# Reading a nanobody interface, one candidate at a time

The target is a Transposase IS110-like N-terminal domain-containing protein from Bacillota, possibly just one domain of it: MEILIERCCGLDVHKKSITACIITPKGKEIRSFETLTRRLVDLVDWIKSERCSHVAMESTGDYWKPIYNLLELEDVKPIVVNAQHIKAVPGEKRM

The starting binder is a nanobody, numbered sequentially rather than by an antibody scheme: QVQLVESGGGLVRPGGSLRLSCAASGSSIDIVYMGWYRQAPGKQRELVARISLNGRTKYADSVKGRFTISRDNAKNAVYLQMNSLKPEDTAVYYCNAIEVLYGPVEYWGQGTQVTVSS

Backbone model:
């Protein structure tokens, strides 16, 4: 049985964009979000709507902080990890 | 700098209604969350309702179905319609606003008294 976590989200955070991958029993979905306030709220809304139990993120610098703070305010406590732990997030090809 | 100005508090009988208003003034910083907390004497401040920039709401269980939060993003204003008020709703109600882009910054109003009494 290869179920890692039933509903999880991986975030690859850059200065101007976040690539998000949500994995559920139905499959894998990937979306990209600009790092504008309204778009970050859209990302949090998506994560909550999918009922993700775990969120992991990687970022260069401090770009992770705004989305981290939003998630924490929504009672979703993410883990900040290095690039090797979330390489599977498809939107991170050339960064 | 953001300043929050509340209005609409007062004295009302059980079963009555009040509408609280709060407007944010000052800088043009994007406010992600606006909401209402309340604090009764001798109790900790608790969340009553919160609304995001995109309109997603959260309510305390004790007020669901009775209170409705709404927001006007153009005015940076938040409203709390309180129906079917009960004596346990008596508290000072505080407007709250949160921006997160440069680290979480919370702004608080000075509070408005709501008293539900016969």
């Amino acid at each position: 049985m290869e179920i890692l976590i039933e509903r999880c989200c991986g975030l690859d955070v850059h200065k101007k964009s976040i690539t998000a991958c949500i994995i559920t029993p139905k499959g894998k979905e990937i979306r990209s979000f600009e790092t504008l306030t309204r778009r970050l709220v859209d990302l949090v809304d998506w994560i909550k709507s999918e009922r993700c139990s775990h969120v992991a993120m990687e970022s260069t610098g401090d770009y992770w902080k705004p989305i981290y703070n939003l998630l924490e305010l929504e009672d979703v406590k993410p883990i900040v990890v290095n690039a090797q732990h979330i390489k599977a997030v498809p939107g991170e090809k050339r960064m | 700098q953001v300043q929050l100005v509340e209005s609409g508090g007062g004295l009302v009988r059980p079963g009555g209604s009040l509408r609280l208003s709060c407007a944010a003034s000052g800088s043009s910083i994007d406010i992600v969350y606006m909401g209402w907390y309340r604090q009764a004497p001798g109790k900790q401040r608790e969340l009553v309702a919160r609304i995001s920039l995109n309109g997603r709401t959260k309510y305390a269980d004790s007020v669901k179905g009775r209170f409705t939060i709404s927001r006007d993003n153009a005015k940076n204003a938040v409203y709390l319609q309180m129906n079917s008020l009960k004596p346990e709703d008596t508290a000072v109600y505080y407007c709250n606003a949160i921006e997160v882009l440069y680290g979480p910054v919370e702004y608080w109003g000075q509070g408005t008294q709501v008293t539900v009494s016969s």

The site is mostly helical. The target's V41, L70 and L73 offer hydrophobic surface, bordered by acidic D42, D45, E74 and D75 and basic R38 and K48. The binder meets it with all three loops, CDR1, CDR2 and CDR3.

Nothing here has been made or tested; every structure and outcome is computed. Each candidate modifies the incumbent, the best design so far, and is compared with it.

## Candidate 1

True or false: R to K at position 56 (CDR2) with V to M at position 100 (CDR3) changes binding very little.

Prediction: False; binding deteriorates.

In the starting design, binder R56 forms salt bridges with target D45 and E74, while V100 rests on target L70. The candidate has no reliable pose, so neither substitution can be singled out.

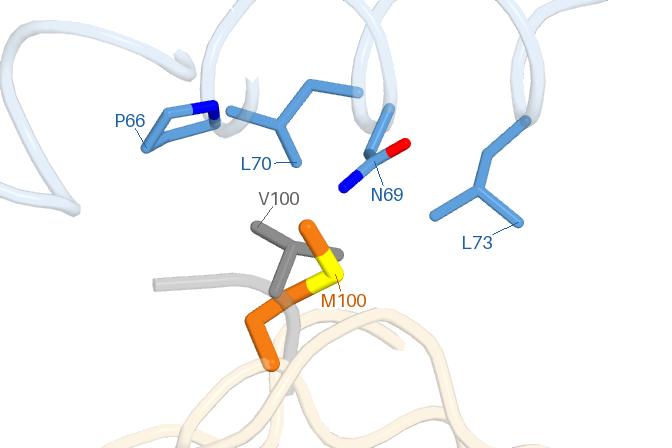
V to M at position 100 near target P66, N69, L70 and L73, with the old side chain gray, the new one orange and target residues blue. Throughout, dashed lines are the polar contacts of just the one model drawn; some don't hold up in repeat predictions, and the text doesn't count them.

## Candidate 2

What consequence does Y to W at position 33 (CDR1) with R to D at position 50 (CDR2) have for binding?

Prediction: Binding becomes weaker.

Binder Y33 lies against target L70, L73 and E74 and hydrogen-bonds to E74; R50 only grazes L73. No dependable pose emerges. Losing the tyrosine hydroxyl or adding negative charge near an acidic patch could each be responsible.

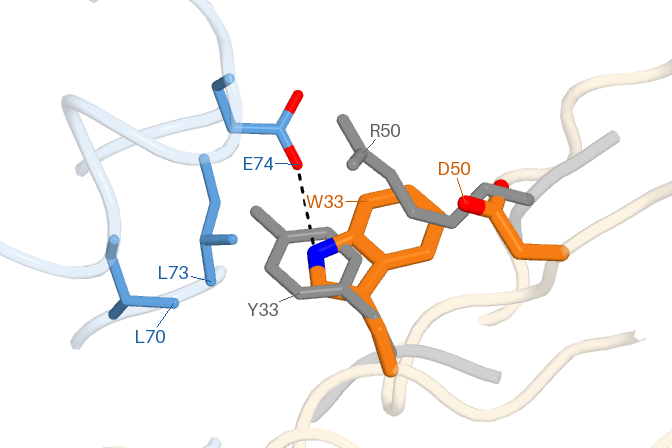
Y to W at position 33 and R to D at position 50, with target L70, L73 and E74.

## Candidate 3

Which binds more tightly, the incumbent or a variant with L to H at position 53 and N to E at position 54, both in CDR2?

Prediction: The incumbent does.

Binder L53 leans on target R38, while N54 touches V41 and hydrogen-bonds to D42. The variant's placement is uncertain. Glutamate might be repelled by target D42, although histidine may also contribute.

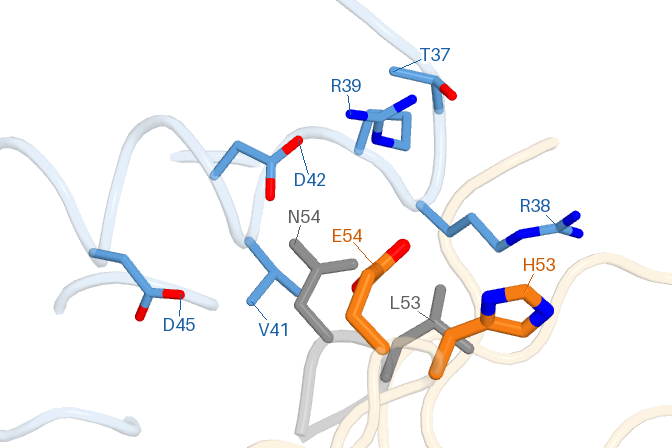
L to H at position 53 and N to E at position 54, with target R38, V41, D42 and D45.

## Candidate 4

True or false: S to N at position 52 (CDR2) with L to D at position 101 (CDR3) changes binding very little.

Prediction: False; binding improves greatly.

Binder S52 merely brushes target V41, whereas the longer N52 hydrogen-bonds to D45. Position 101 trades packing on target P66 for a hydrogen bond to T37, and binder V32 gains contact with V41. Either new bond could help. This candidate becomes the incumbent, carrying both substitutions forward.

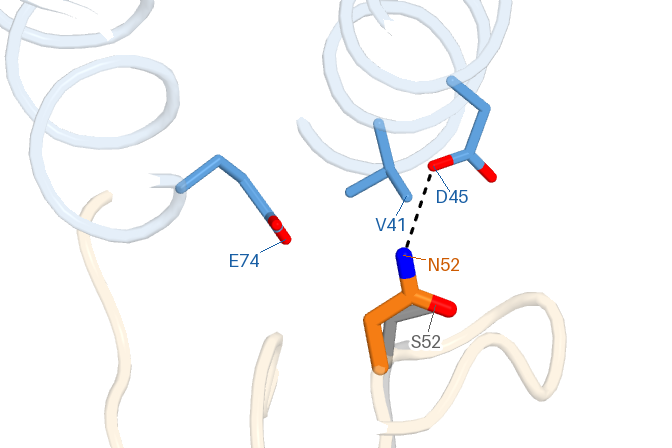
S to N at position 52, with target V41, D45 and E74.

## Candidate 5

What consequence does L to W at position 53 (CDR2) with G to Q at position 103 (CDR3) have for binding?

Prediction: Essentially none.

Tryptophan keeps leucine's contact with target R38 but loses V41. Glutamine, like glycine, hardly reaches target N69. Elsewhere CDR3 gains contacts with target N69 and D62 and gives up its bond to T37. These changes may cancel, and the incumbent stays.

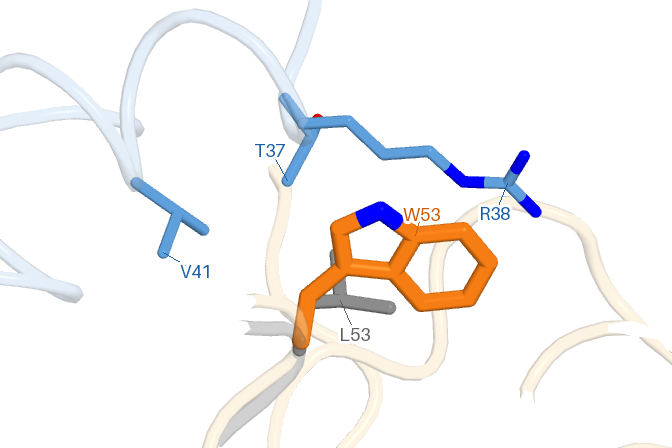
L to W at position 53, with target T37, R38 and V41.

## Candidate 6

Which binds more tightly, the incumbent or a variant with L to Y at position 53 (CDR2)?

Prediction: The incumbent does.

Tyrosine packs against target R38 and adds a hydrogen bond to it, but loses V41. An exposed hydrogen bond competes with water and may be worth little. Tryptophan also loses V41 in candidate 5 without a net penalty, so that loss is an incomplete explanation.

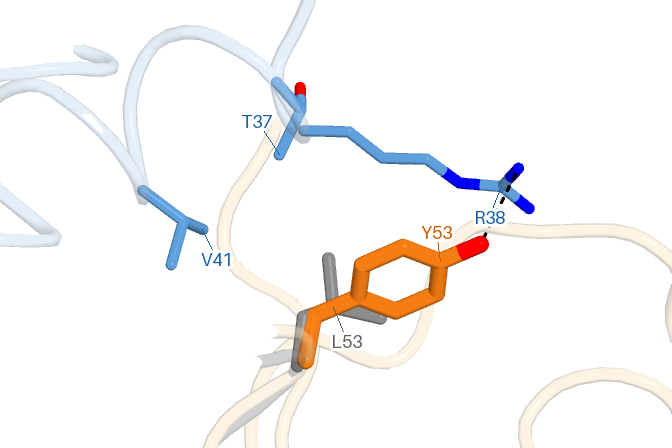
L to Y at position 53, with target T37, R38 and V41.

## Candidate 7

True or false: N to R at position 52 with R to K at position 56, both in CDR2, changes binding very little.

Prediction: False; binding deteriorates.

Binder R52 touches target V41 and takes over the salt bridges to D45 and E74, while K56 holds no lasting contact. Binder V32 and Y33 also lose packing. Moving the arginine seems to preserve the charge pairing at a cost to CDR1.

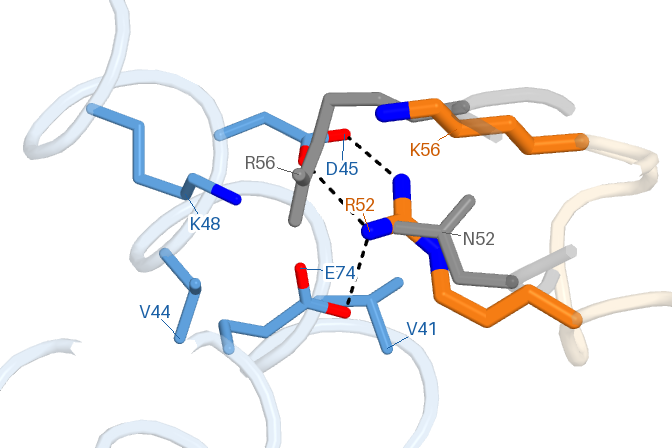
N to R at position 52 and R to K at position 56, with target V41, D45, K48 and E74.

## Candidate 8

What consequence does N to K at position 52 with N to H at position 54, both in CDR2, have for binding?

Prediction: Binding becomes much weaker.

In the incumbent, both asparagines hydrogen-bond to target D45, and N54 also bonds to D42. Replacing them leaves no trustworthy pose. Their compact amides probably fit these carboxylates in a way the larger pair cannot.

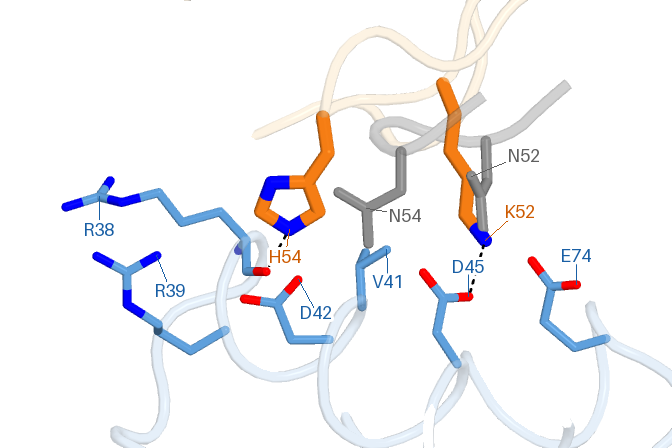
N to K at position 52 and N to H at position 54, with target V41, D42, D45 and E74.

## Candidate 9

Which binds more tightly, the incumbent or a variant with I to F at position 98 and V to H at position 100, both in CDR3?

Prediction: The incumbent, by a wide margin.

Binder I98 and V100 cover target L73 and L70. In the variant the binder shifts: F98 has no stable partner, H100 moves to target L36, T37, L40 and P66, and Y33 loses E74. Branched aliphatic side chains may suit the two leucines better than rings do.

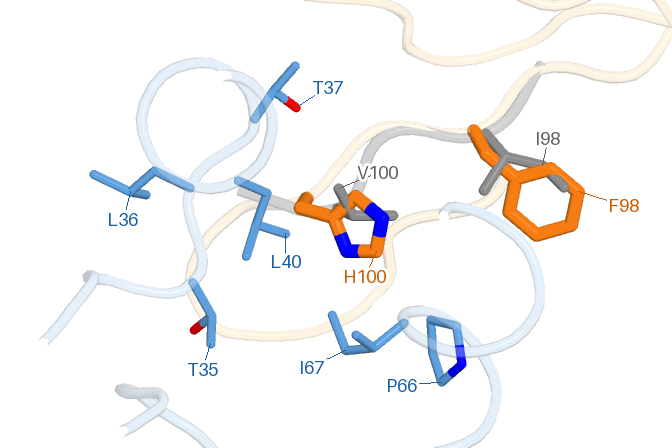
I to F at position 98 and V to H at position 100, the old binder overlaid on the new pose, with target L36, T37, L40 and P66.

## Candidate 10

True or false: D to I at position 30 (CDR1) with N to K at position 52 (CDR2) changes binding very little.

Prediction: False; binding deteriorates sharply.

Isoleucine touches target T37, as aspartate does. K52 swaps asparagine's hydrogen bond for salt bridges to target D45 and E74, but binder R56 loses E74, and V32 and L53 lose V41. The lysine may compete with R56, although the substitution at 30 cannot be cleared.

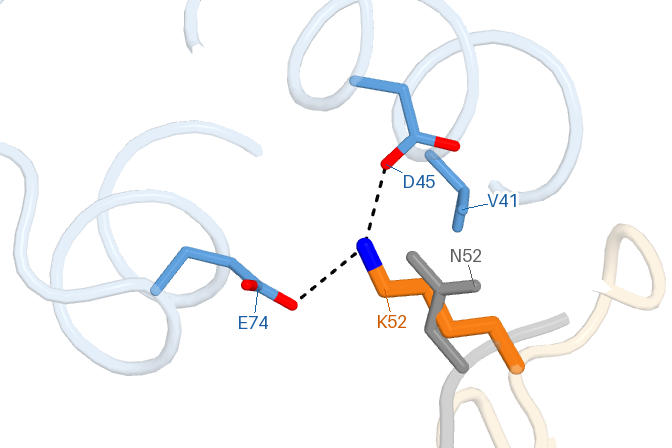
N to K at position 52, with target V41, D45 and E74.

## Candidate 11

What consequence does I to F at position 29 with V to P at position 32, both in CDR1, have for binding?

Prediction: Little or none.

Neither residue at position 29 engages the target consistently. Proline keeps valine's contact with target L70 and exchanges V41 for T37, while binder N52 picks up V41. This looks like an even trade, and neither substitution is kept.

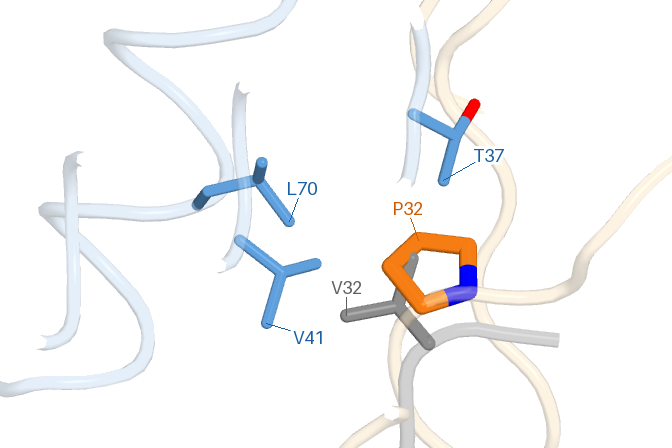
V to P at position 32, with target T37, V41 and L70.

## Candidate 12

Which binds more tightly, the incumbent or a variant with R to K at position 56 (CDR2) alone?

Prediction: The incumbent does.

Lysine touches target D45 but forms neither of arginine's salt bridges to D45 and E74. With the charge unchanged, shape is the likely cause: arginine's broad guanidinium can span two carboxylates. This substitution may also contribute to the setbacks in candidates 1 and 7.

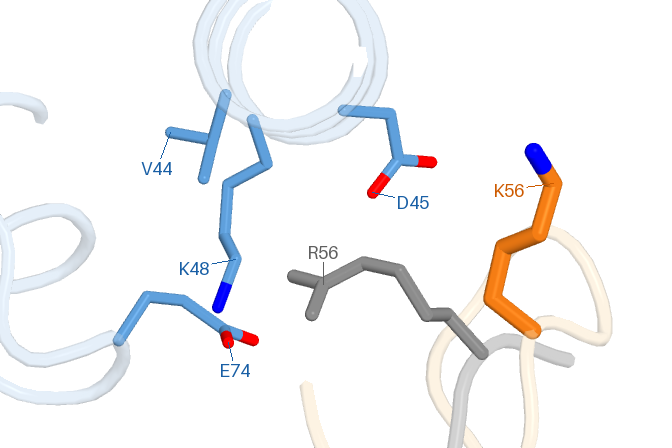
R to K at position 56, with target V44, D45, K48 and E74.

## Candidate 13

True or false: Y to F at position 102 (CDR3) changes binding very little.

Prediction: False; binding improves.

The substitution removes only a hydroxyl, and neither ring contacts the target steadily here. Binder V32 even loses target L70, and L53 loses R38, so the contacts do not explain the gain. The candidate becomes the incumbent, and F102 carries forward.

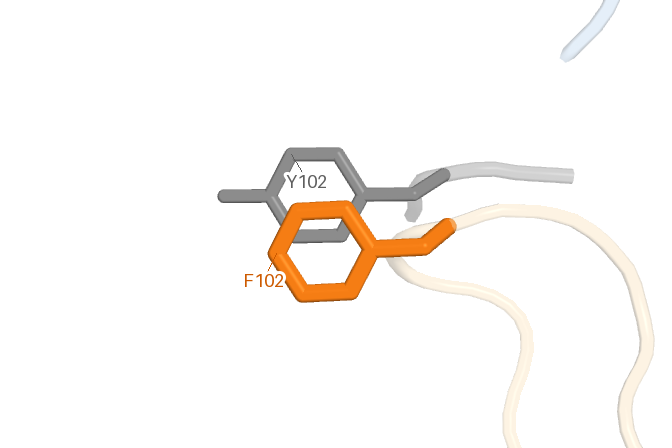
Y to F at position 102, with no target residue near enough to draw.

## Candidate 14

What consequence does I to N at position 98 with G to A at position 103, both in CDR3, have for binding?

Prediction: Binding becomes much weaker.

Polar N98 abandons isoleucine's contact with target L73, and position 103 drifts from the edge of target N69 to the edge of Y63. The binder shifts, and its P104 loses N69. As in candidate 9, uncovering L73 is a plausible but unisolated cause.

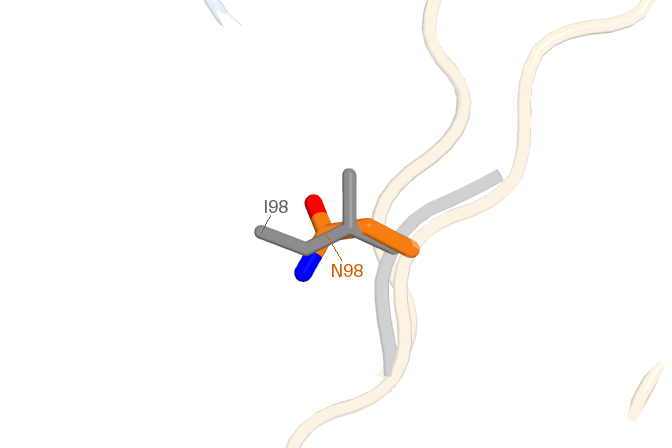
I to N at position 98, the old binder overlaid on the new pose, with no target residue near enough to draw.

## Candidate 15

Which binds more tightly, the incumbent or a variant with G to S at position 103 (CDR3)?

Prediction: Neither; they look equivalent.

Serine skims target N69 just as glycine does. Binder F102 gains target D62 and K65, and V32 regains L70, while D101 loses its bond to T37. Position 103 apparently has room for a small side chain, but the incumbent stays.

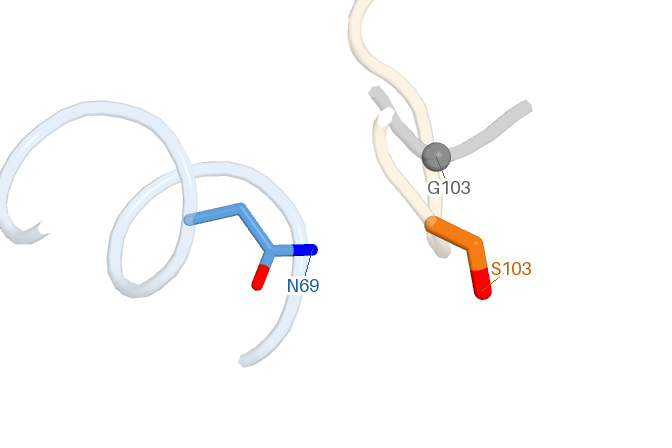
G to S at position 103, with target N69.

## Candidate 16

True or false: N to I at position 54 (CDR2) changes binding very little.

Prediction: False; binding deteriorates sharply.

Isoleucine's side chain cannot donate the hydrogen bonds that binder N54 makes to target D42 and D45, and no convincing pose remains. Together with candidates 3 and 8, this suggests that the acidic pair wants asparagine's small amide.

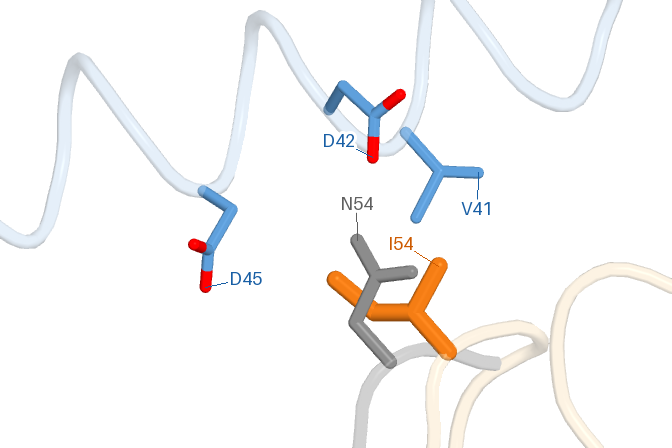
N to I at position 54, with target V41, D42 and D45.

## Candidate 17

What consequence does D to S at position 30 with Y to I at position 33, both in CDR1, have for binding?

Prediction: Binding becomes much weaker.

In this incumbent, binder D30 forms a salt bridge with target R38; serine only touches T37. I33 reaches target L70 and L73 but lacks tyrosine's hydrogen bond to E74, and binder V100 loses L70. Either missing polar link could matter.

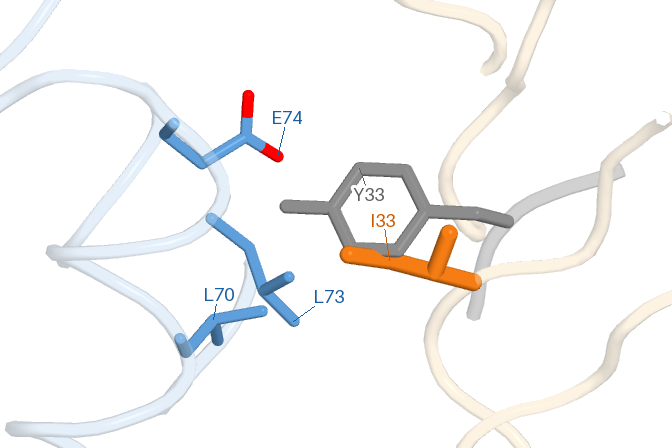
Y to I at position 33, with target L70, L73 and E74.

## Candidate 18

Which binds more tightly, the incumbent or a variant with V to P at position 32 (CDR1) and P to T at position 104 (CDR3)?

Prediction: The variant does.

Proline leaves target V41 for T37 and L70, while threonine loosens position 104's contact with N69. Binder D30, N52 and L53 gain packing on target T37, V41 and R38 respectively, though D101 loses T37. Proline brings no net gain in candidate 11, so threonine or the changed context may matter. Both substitutions enter the new incumbent.

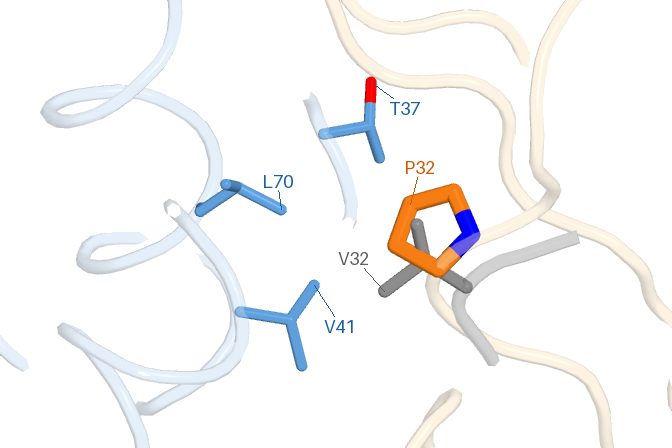
V to P at position 32, with target T37, V41 and L70.

## Candidate 19

True or false: I to G at position 29 (CDR1) changes binding very little.

Prediction: True.

Neither isoleucine nor glycine holds a contact with the target. With phenylalanine also tolerated in candidate 11, this side chain seems to lie outside the interface. The incumbent stays.

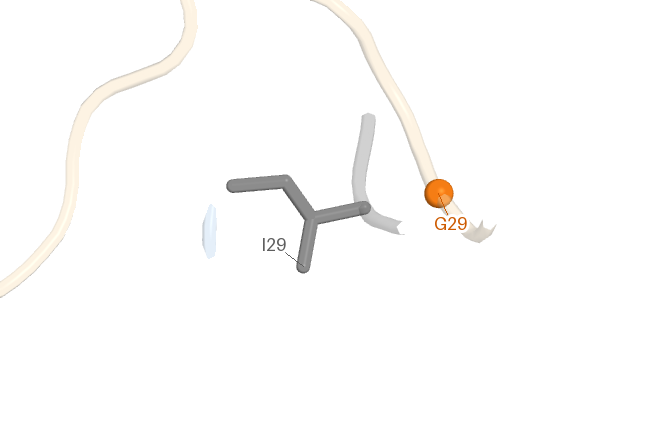
I to G at position 29, with no target residue near enough to draw.

## The final design

Candidate 18 is the best overall, with a confidently modelled interface and far better predicted binding than the start. It carries V to P at position 32, S to N at 52, L to D at 101, Y to F at 102 and P to T at 104.

Its sequence is: QVQLVESGGGLVRPGGSLRLSCAASGSSIDIPYMGWYRQAPGKQRELVARINLNGRTKYADSVKGRFTISRDNAKNAVYLQMNSLKPEDTAVYYCNAIEVDFGTVEYWGQGTQVTVSS

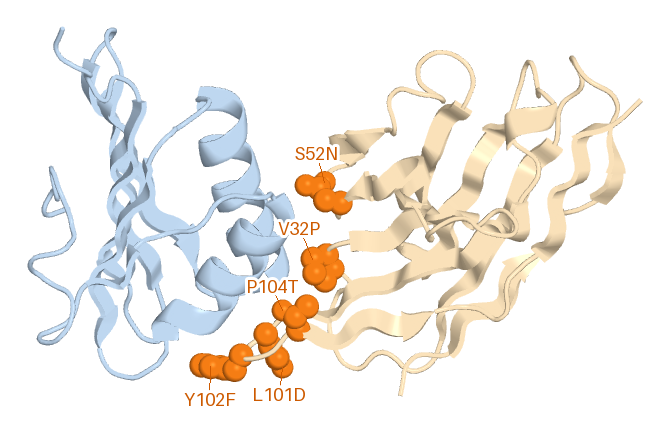
The final complex, with the target pale blue, the binder pale orange and side chains that differ from the start as orange spheres.

## What this target wants

The predictions favor precise pairing with the target's acidic patch. Binder N52 donates a hydrogen bond to D45, N54 bonds to D42 and D45, R56 bridges D45 and E74, and Y33 bonds to E74. Binder K58 pairs with D75, though it is never varied. The clearest evidence supports asparagine at 54 and arginine at 56, each worse when replaced alone.

Beside that patch, the models favor modest hydrophobic side chains: binder I98 on target L73, V100 and P32 on L70, and L53 on R38 and V41. In the final model, binder F102 also lies against target D62, Y63, K65 and P66, and the backbone at 101 and 102 bonds to N69. Positions 29 and 103 appear more forgiving.

The predictions argue against lysine at 56, isoleucine at 54 and tyrosine at 53. From paired substitutions, they also caution against replacing Y33 or I98, or placing a long positive side chain at 52, even one that forms salt bridges.